# Side-chain chemistry at a minibinder interface with an archaeal H protein

The target was a probable glycine cleavage system H protein from Archaea.

Target sequence: MKNEDSYQLKVLKWTFRVPKGLLYNENDCWAKIEGHKARIGITDFLQSMATDILFIEFKDVGTEIEQLDEVASFESTKTVLDLISPTSGVIVEVNEKLVERPELVNQDPYGEGWFTVLELKDFENDRENLLDAQEYFEVLKRKVESEKEKLGKQRISK

Starting minibinder: NEMDGLRRSMATMTRKERQFVREALGAVLDGESAEAEYAKLYEAGVPLSFEDYRAAVRYLKRRQAQ

Predicted structure:
Amino acid sequence: MKNEDSYQLKVLKWTFRVPKGLLYNENDCWAKIEGHKARIGITDFLQSMATDILFIEFKDVGTEIEQLDEVASFESTKTVLDLISPTSGVIVEVNEKLVERPELVNQDPYGEGWFTVLELKDFENDRENLLDAQEYFEVLKRKVESEKEKLGKQRISK
Amino acid sequence: NEMDGLRRSMATMTRKERQFVREALGAVLDGESAEAEYAKLYEAGVPLSFEDYRAAVRYLKRRQAQ
Repeated sequence: MKNEDSYQLKVLKWTFRVPKGLLYNENDCWAKIEGHKARIGITDFLQSMATDILFIEFKDVGTEIEQLDEVASFESTKTVLDLISPTSGVIVEVNEKLVERPELVNQDPYGEGWFTVLELKDFENDRENLLDAQEYFEVLKRKVESEKEKLGKQRISK
Repeated sequence: NEMDGLRRSMATMTRKERQFVREALGAVLDGESAEAEYAKLYEAGVPLSFEDYRAAVRYLKRRQAQ
């Protein structure tokens, strides 16, 4: 993903990227709409807060997902977090590379670090609850401001 | 890479065993003895070799310093 096509928030030693053309929820997960499907992952901010990811557990292909259901969990030395689905649908693919290389989420959260692909079921209604990049960037600024002291002490995971 | 052994081992673990691993690694990154924390994993029967554990510790400590 090219940097020119994203918003960037620079705070202390951190730079958080928010690509244009994706949709986001307030739980720091993104969706890329690809026809009748959506590719799902976590944002640069969320992977940074998680730190080095050690293990990822996926919901099975074929699972029906409602908007705001978890589609995966990911584990680090600091925490266990959920990927909260931006969209409703049926899981049709999981990123098998992450089984052996979960660090791809840290290294390339918007590219090789995607988690699942859903076949969409109700996108027209789901869209009403989603944010574009500019709207998510405003959410991110508020979160970063409230987390500023913690960010100054934390090591960059990527 | 240095994390490959740990990751392969974690794929064979229960959720509770993975929790023990995360807690041990977290403690080492907070300054606890790597050897003392591994002894806890060994006593709990976690299927993780010392070699794979040590490689993961070295990697994570390097990442922590960046």

All structures and effects on binding described here were computed from a model of the interface, not measured.

## Helix 1 and its partner contacts

The first mutant combined R7K and R63Q. Binder Arg7 had rested against target Pro102 and formed a salt bridge with Glu103, while binder Arg63 had paired with target Asp52 and contacted Ser157 and Lys158. Predicted affinity decreased sharply, and the starting design remained the baseline. The mutant could not be placed reliably on the target, perhaps because both ends of the interface had been disturbed at once.

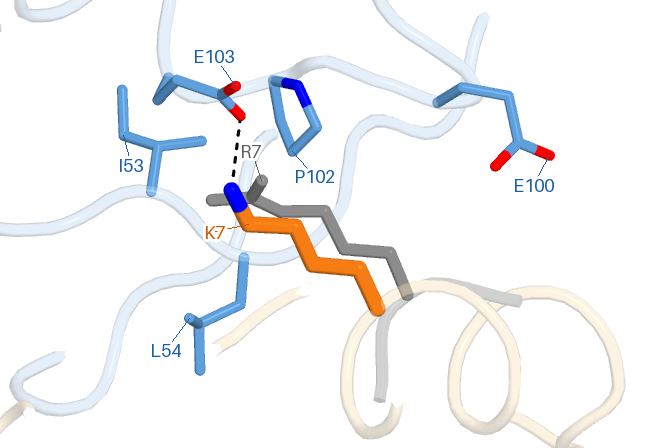
R7K near target Pro102 and Glu103, with the old side chain in gray, the new one in orange and target residues in blue. Each close-up shows one of several predicted models, with close polar atoms joined by dashes; a bond that most other predictions lack is treated as absent in the text.

A11Q and R15K changed binder Ala11, which had grazed target Phe55, and Arg15, which had formed a salt bridge with target Glu57. The pair was expected to enhance affinity and became the baseline. Gln11 reached target Val99 and hydrogen-bonded to its backbone, Lys15 made no lasting contact, and binder Arg7 gained a hydrogen bond to the backbone of target Ile53. The longer reach of glutamine may have outweighed the lost salt bridge, although the mutations were not separated.

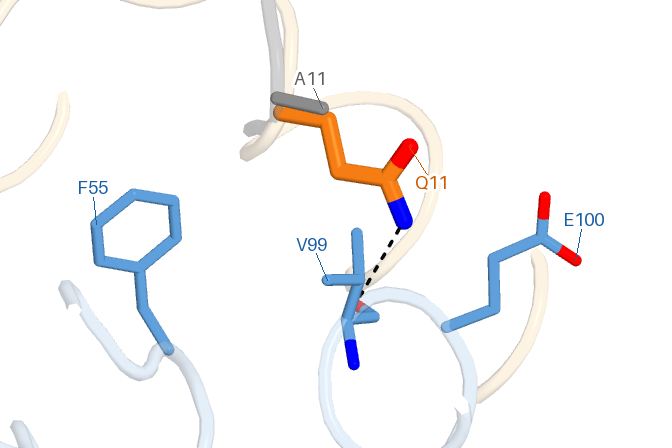
A11Q beside target Phe55, Val99 and Glu100.

## Helices 2 and 4 and the binder's tail

L60K replaced a leucine lying against target Asp52, and Q66N shortened the binder's unengaged terminal residue. The predicted effect was strongly negative. Lys60 formed a salt bridge with target Asp52 and a hydrogen bond with Thr77, and the Asn66 backbone bonded to target Arg155. However, binder Met10 left target Phe55 and binder Arg18 lost its salt bridge to target Glu57, suggesting that the new bonds came at the expense of more valuable contacts.

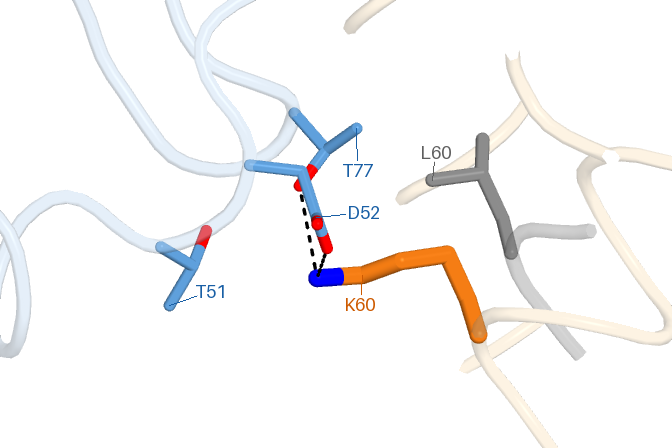
L60K among target Thr51, Asp52 and Thr77.

R18S was paired with L60V. Binder Arg18, in helix 2, had lain against target Phe55 and formed salt bridges with Glu57 and Glu75; binder Leu60 had touched target Asp52. This mutant was expected to reduce affinity greatly. Ser18 held nothing, Val60 only brushed target Leu54, and the binder shifted, pulling Arg7 from its partners. Serine's lack of length and charge was a plausible cause, though L60V may have contributed.

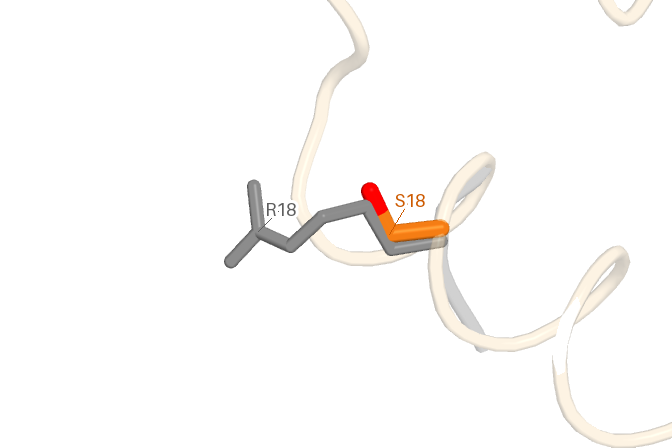
R18S, with the old binder laid onto the new pose and no target residue close enough to draw.

Q64M and Q66N altered binder Gln64, which had skimmed target Ser157 and Lys158, and the free Gln66. Predicted affinity decreased. The new residues bonded through their backbones to target Ser157 and Lys13, respectively, while binder Leu25 lost target Thr77. Such bonds need no particular side chain, and they apparently offered little compensation.

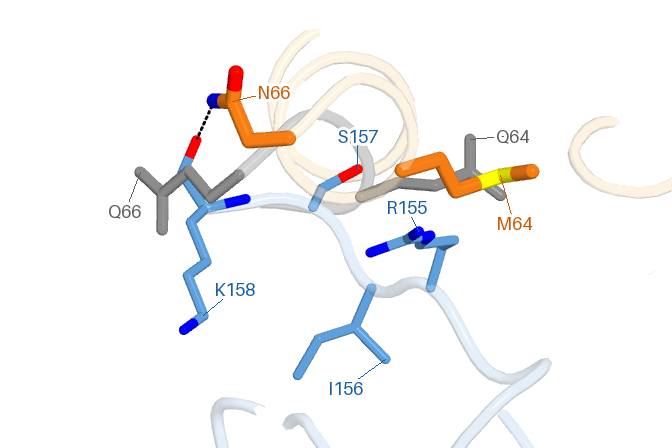
Q64M and Q66N near target residues Arg155 to Lys158.

R18Y alone exchanged the arginine spanning target Phe55, Glu57 and Glu75 for an aromatic residue. It was predicted to be very harmful. Tyr18 touched and hydrogen-bonded to target Glu75, but the binder moved and its Arg7 again left target Pro102 and Glu103. A neutral hydroxyl probably could not replace a positive group shared between the glutamates.

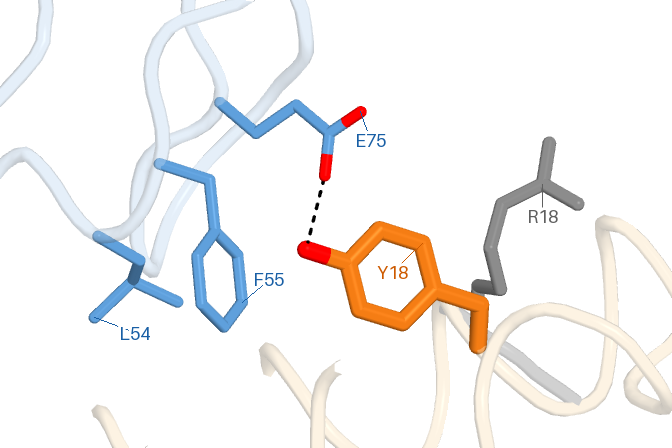
R18Y near target Leu54, Phe55 and Glu75, with the old binder laid onto the new pose.

L25H and Q66H placed histidines at binder Leu25, which had rested on target Thr77, and at the unengaged Gln66. The predicted effect was markedly negative. His66 met target Arg155, but His25 found no stable partner, binder Arg22 slid toward target Thr77 and Thr79, and binder Arg18 lost target Glu57. Removing the leucine may have unsettled helix 2, although neither mutation was isolated.

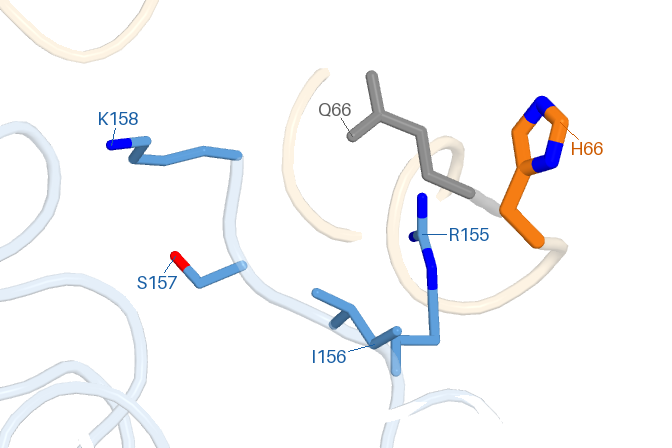
Q66H beside target residues Arg155 to Lys158.

## The target's Pro102 patch and Thr77 edge

R7Y replaced the binder arginine that had touched target Pro102, paired with Glu103 and bonded to the Ile53 backbone. Predicted affinity increased substantially, and this mutant became the baseline. Tyr7 lay against target Pro102 and hydrogen-bonded to Glu103, while binder Arg63 gained contact with target Asp52. Aromatic rings fit well against proline, and tyrosine probably supplied that surface while still reaching the glutamate, making the positive charge unnecessary.

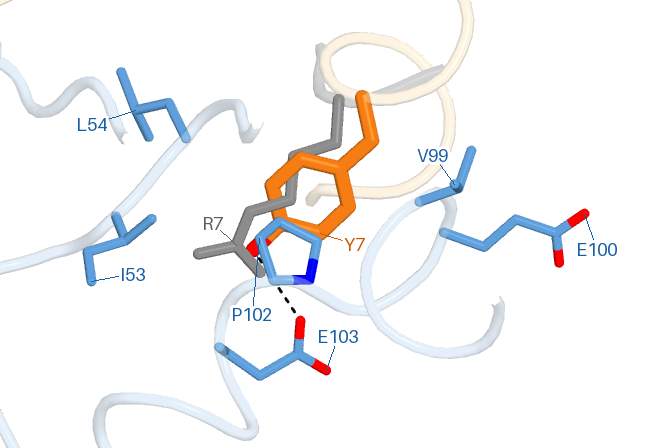
R7Y among target Ile53, Leu54, Pro102 and Glu103.

Q19L and R22L changed the unengaged binder Gln19 and binder Arg22, which had formed a salt bridge with target Glu75 and touched Ser76 and Val80. The pair was predicted to be harmless but no improvement, so the baseline stood. Leu19 grazed target Val80, and Leu22 settled against target Leu54, Glu75 and Ser76. New nonpolar contact may have offset the lost salt bridge.

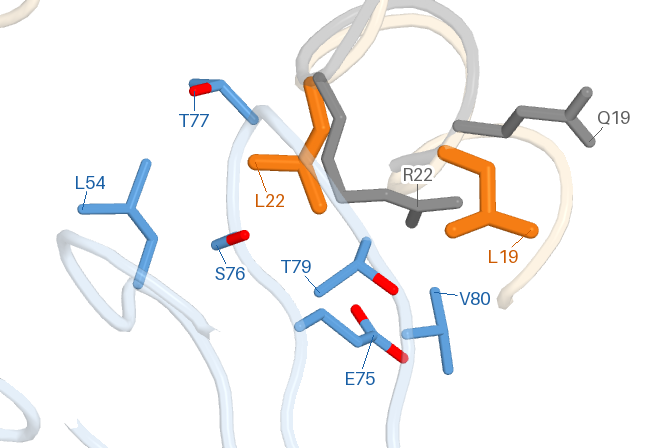
R22L and Q19L near target Leu54, Glu75, Ser76 and Val80.

G26A and A34V enlarged binder Gly26, at the fringe of target Thr77, and Ala34, which lay outside the interface in helix 3. Predicted affinity was essentially unchanged. Ala26 still only skimmed the threonine and Val34 touched no target residue, so the added bulk seemed to have little to act on.

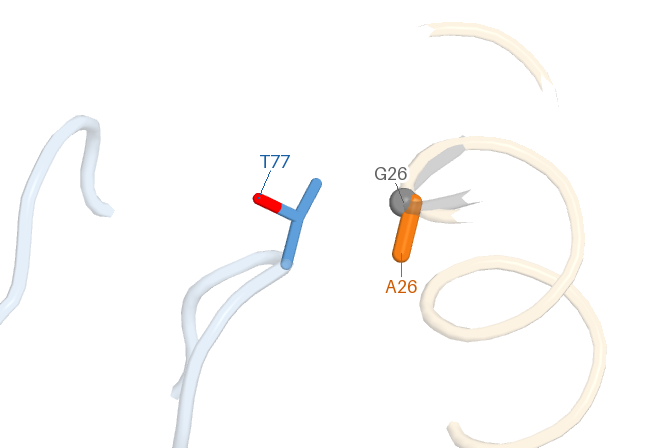
G26A next to target Thr77.

Y7H put a smaller ring in place of the tyrosine that had engaged target Pro102 and Glu103. It was expected to reduce affinity. His7 contacted target Leu54 and Pro102 and bonded to the Glu100 backbone, but no longer to Glu103. Ring contact with the proline thus appeared insufficient to match tyrosine, whose hydroxyl reaches farther.

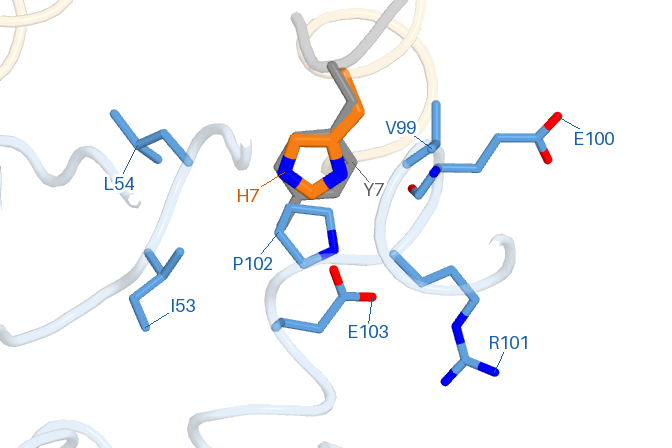
Y7H near target Leu54, Glu100, Pro102 and Glu103.

R22L was next combined with G26A, removing the salt bridge from binder Arg22 to target Glu75 and adding a methyl group near target Thr77. The predicted effect was neutral. Leu22 met target Leu54 and Ser76, and Ala26 now rested on target Thr77, while binder Met10, Gln11 and Arg18 each gave up some contact. Gains and losses apparently balanced.

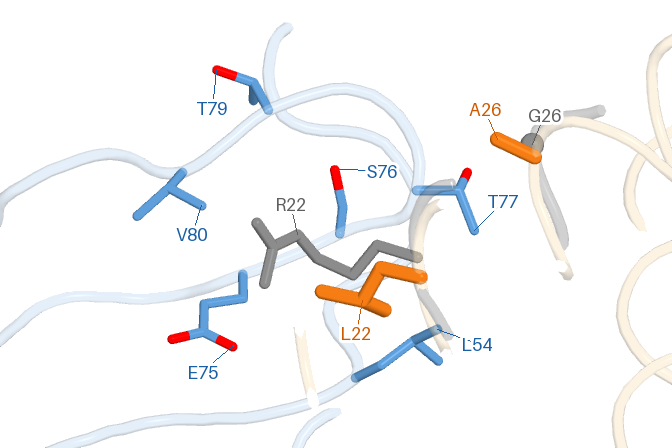
R22L and G26A near target Leu54, Glu75, Ser76 and Thr77.

## The target's acidic strands and the periphery

R18A cut back the binder side chain that had covered target Phe55 and joined Glu57 and Glu75. Predicted affinity decreased steeply. No dependable binding arrangement emerged, and since nothing else had been mutated, Arg18 appeared to anchor the complex.

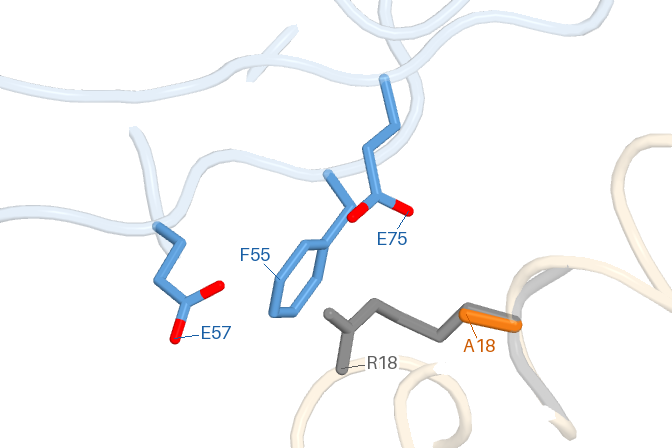
R18A near target Phe55, Glu57 and Glu75, with the variant laid onto the earlier design's pose.

A34V was then tested alone, at a binder position with no target partner. It was predicted to be harmless, with no gain. Valine likewise stayed clear of the target, which probably explained the indifference.

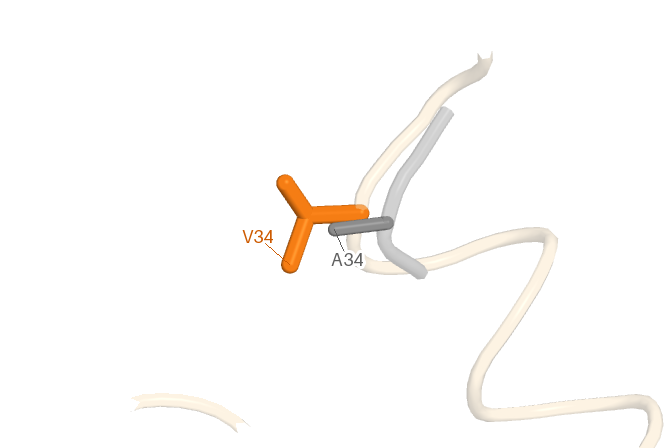
A34V, with no target residue close enough to draw.

R8K changed a helix 1 arginine that had made no lasting target contact. The predicted effect was negligible. Lys8 was equally unengaged and preserved the charge, so the target presumably encountered the same surface.

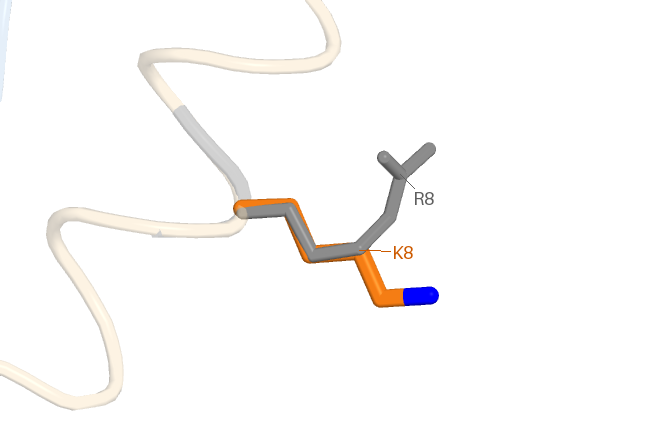
R8K, with no target residue near enough to be shown.

Q11R accompanied R22L in another mutant. Binder Gln11 now lay against target Phe55 and Val99, and binder Arg22 against target Glu75, Ser76 and Val80. Predicted affinity stayed about the same. Arg11 touched target Val99 and bonded to its backbone, while Leu22 again reached target Leu54. The salt bridge at position 22 once more seemed replaceable.

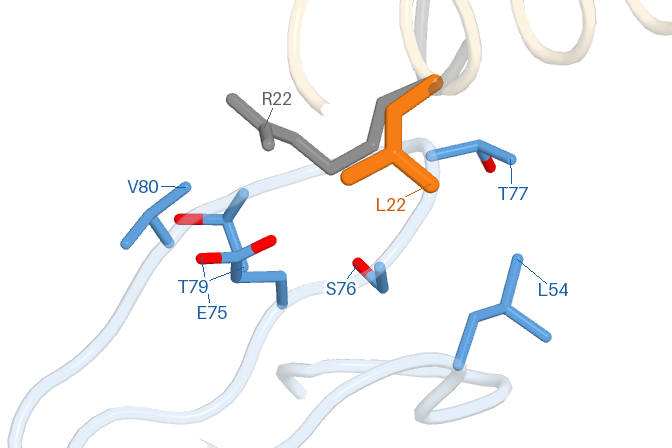
R22L near target Leu54, Glu75, Ser76 and Val80.

Q11R was also paired with A55R, changing the glutamine beside target Phe55 and Val99 and an unengaged alanine in binder helix 4. No appreciable change in affinity was expected. Arg11 repeated its contact and backbone bond with target Val99, and binder Arg55 found no partner. Either long polar side chain seemed adequate at position 11.

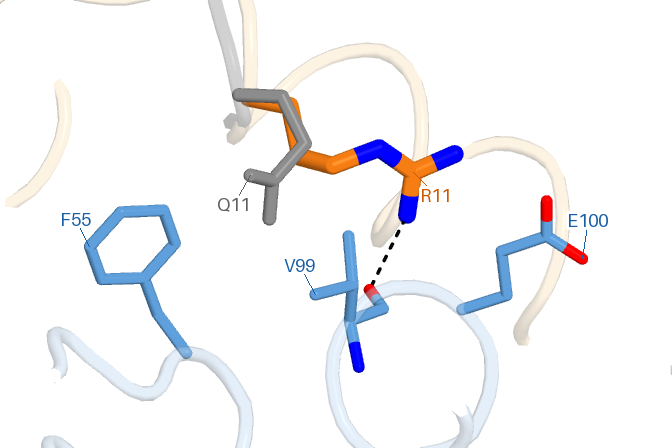
Q11R beside target Phe55, Val99 and Glu100.

L6V and R18Q altered binder Leu6, which had brushed target Leu54, and Arg18, the partner of target Phe55, Glu57 and Glu75. The predicted effect was severely negative. The model gave no trustworthy placement for the binder. L6V could not be excluded as a cause, but the result matched every other removal of the charged Arg18.

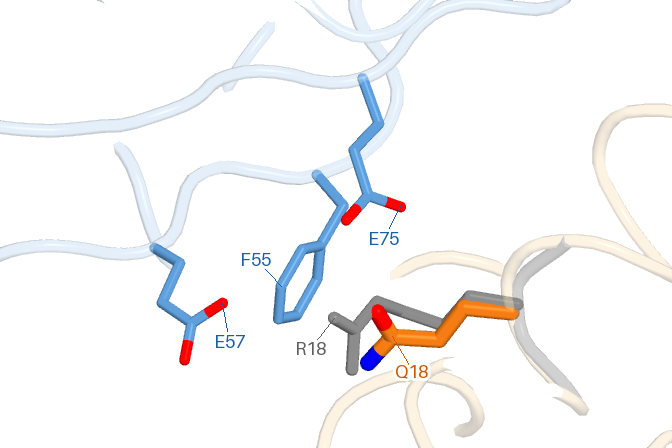
R18Q near target Phe55, Glu57 and Glu75, with the variant laid onto the earlier design's pose.

N1Y and Y7L changed binder Asn1, which had grazed target Glu103, and Tyr7, which had rested on target Pro102 and bonded to Glu103. The pair was predicted to be harmful. Tyr1 touched target Glu103 and Leu7 met target Leu54 and Pro102, but the hydrogen bond to Glu103 vanished, as did the salt bridge from binder Arg18 to target Glu57. As with histidine, losing the Tyr7 hydroxyl was a likely contributor.

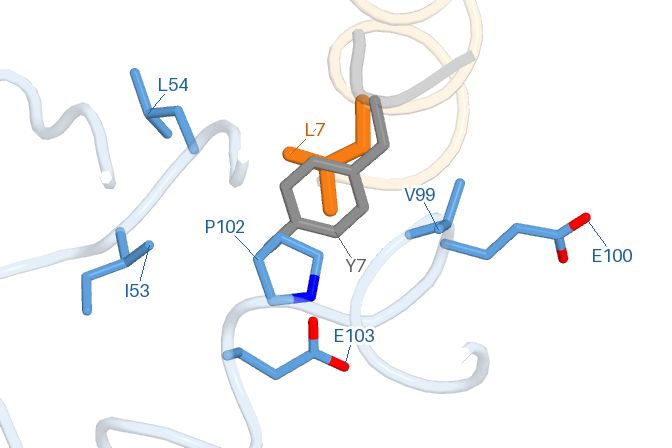
Y7L near target Leu54, Pro102 and Glu103.

## The interface as a whole

The best design carried R7Y, A11Q and R15K. Its interface was modelled with confidence, and its predicted affinity was far above that of the starting design.

Final minibinder: NEMDGLYRSMQTMTKKERQFVREALGAVLDGESAEAEYAKLYEAGVPLSFEDYRAAVRYLKRRQAQ

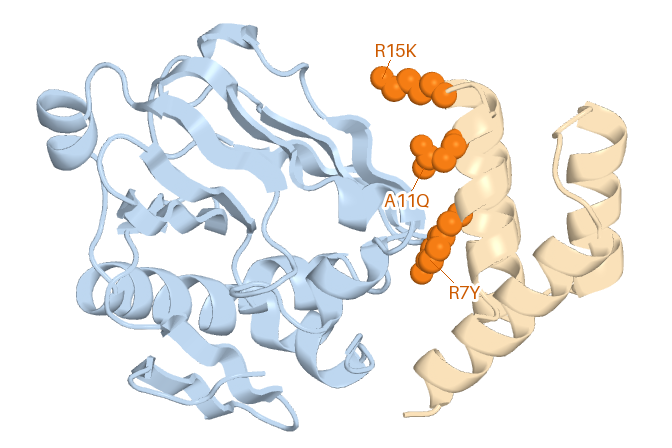
The final complex, with the target in pale blue, the binder in pale orange and side chains that differ from the start as orange spheres.

The predictions favored arginine at binder position 18, lying against target Phe55 and pairing with Glu57 and Glu75; every mutant with a neutral residue there fared far worse. At position 7 they favored tyrosine, which offered a ring to target Pro102 and a hydrogen bond to Glu103. Position 11 suited glutamine or arginine reaching target Val99, while position 22 accepted arginine or leucine near target Glu75 and Ser76.

The best design also kept binder Met10 against target Leu54 and Phe55, binder Leu25 and Leu29 against target Thr77, and binder Leu60 and Arg63 against target Asp52. Positions 10 and 29 went untested, and the others were changed only in double mutants, so the case for retaining them was less direct. Mutations at unengaged positions 8, 34 and 55 brought no predicted benefit, and neither did mutants with new contacts at the binder's termini. Above all, the predictions argued against adding peripheral bonds at the cost of the contacts made by Arg18 and Tyr7.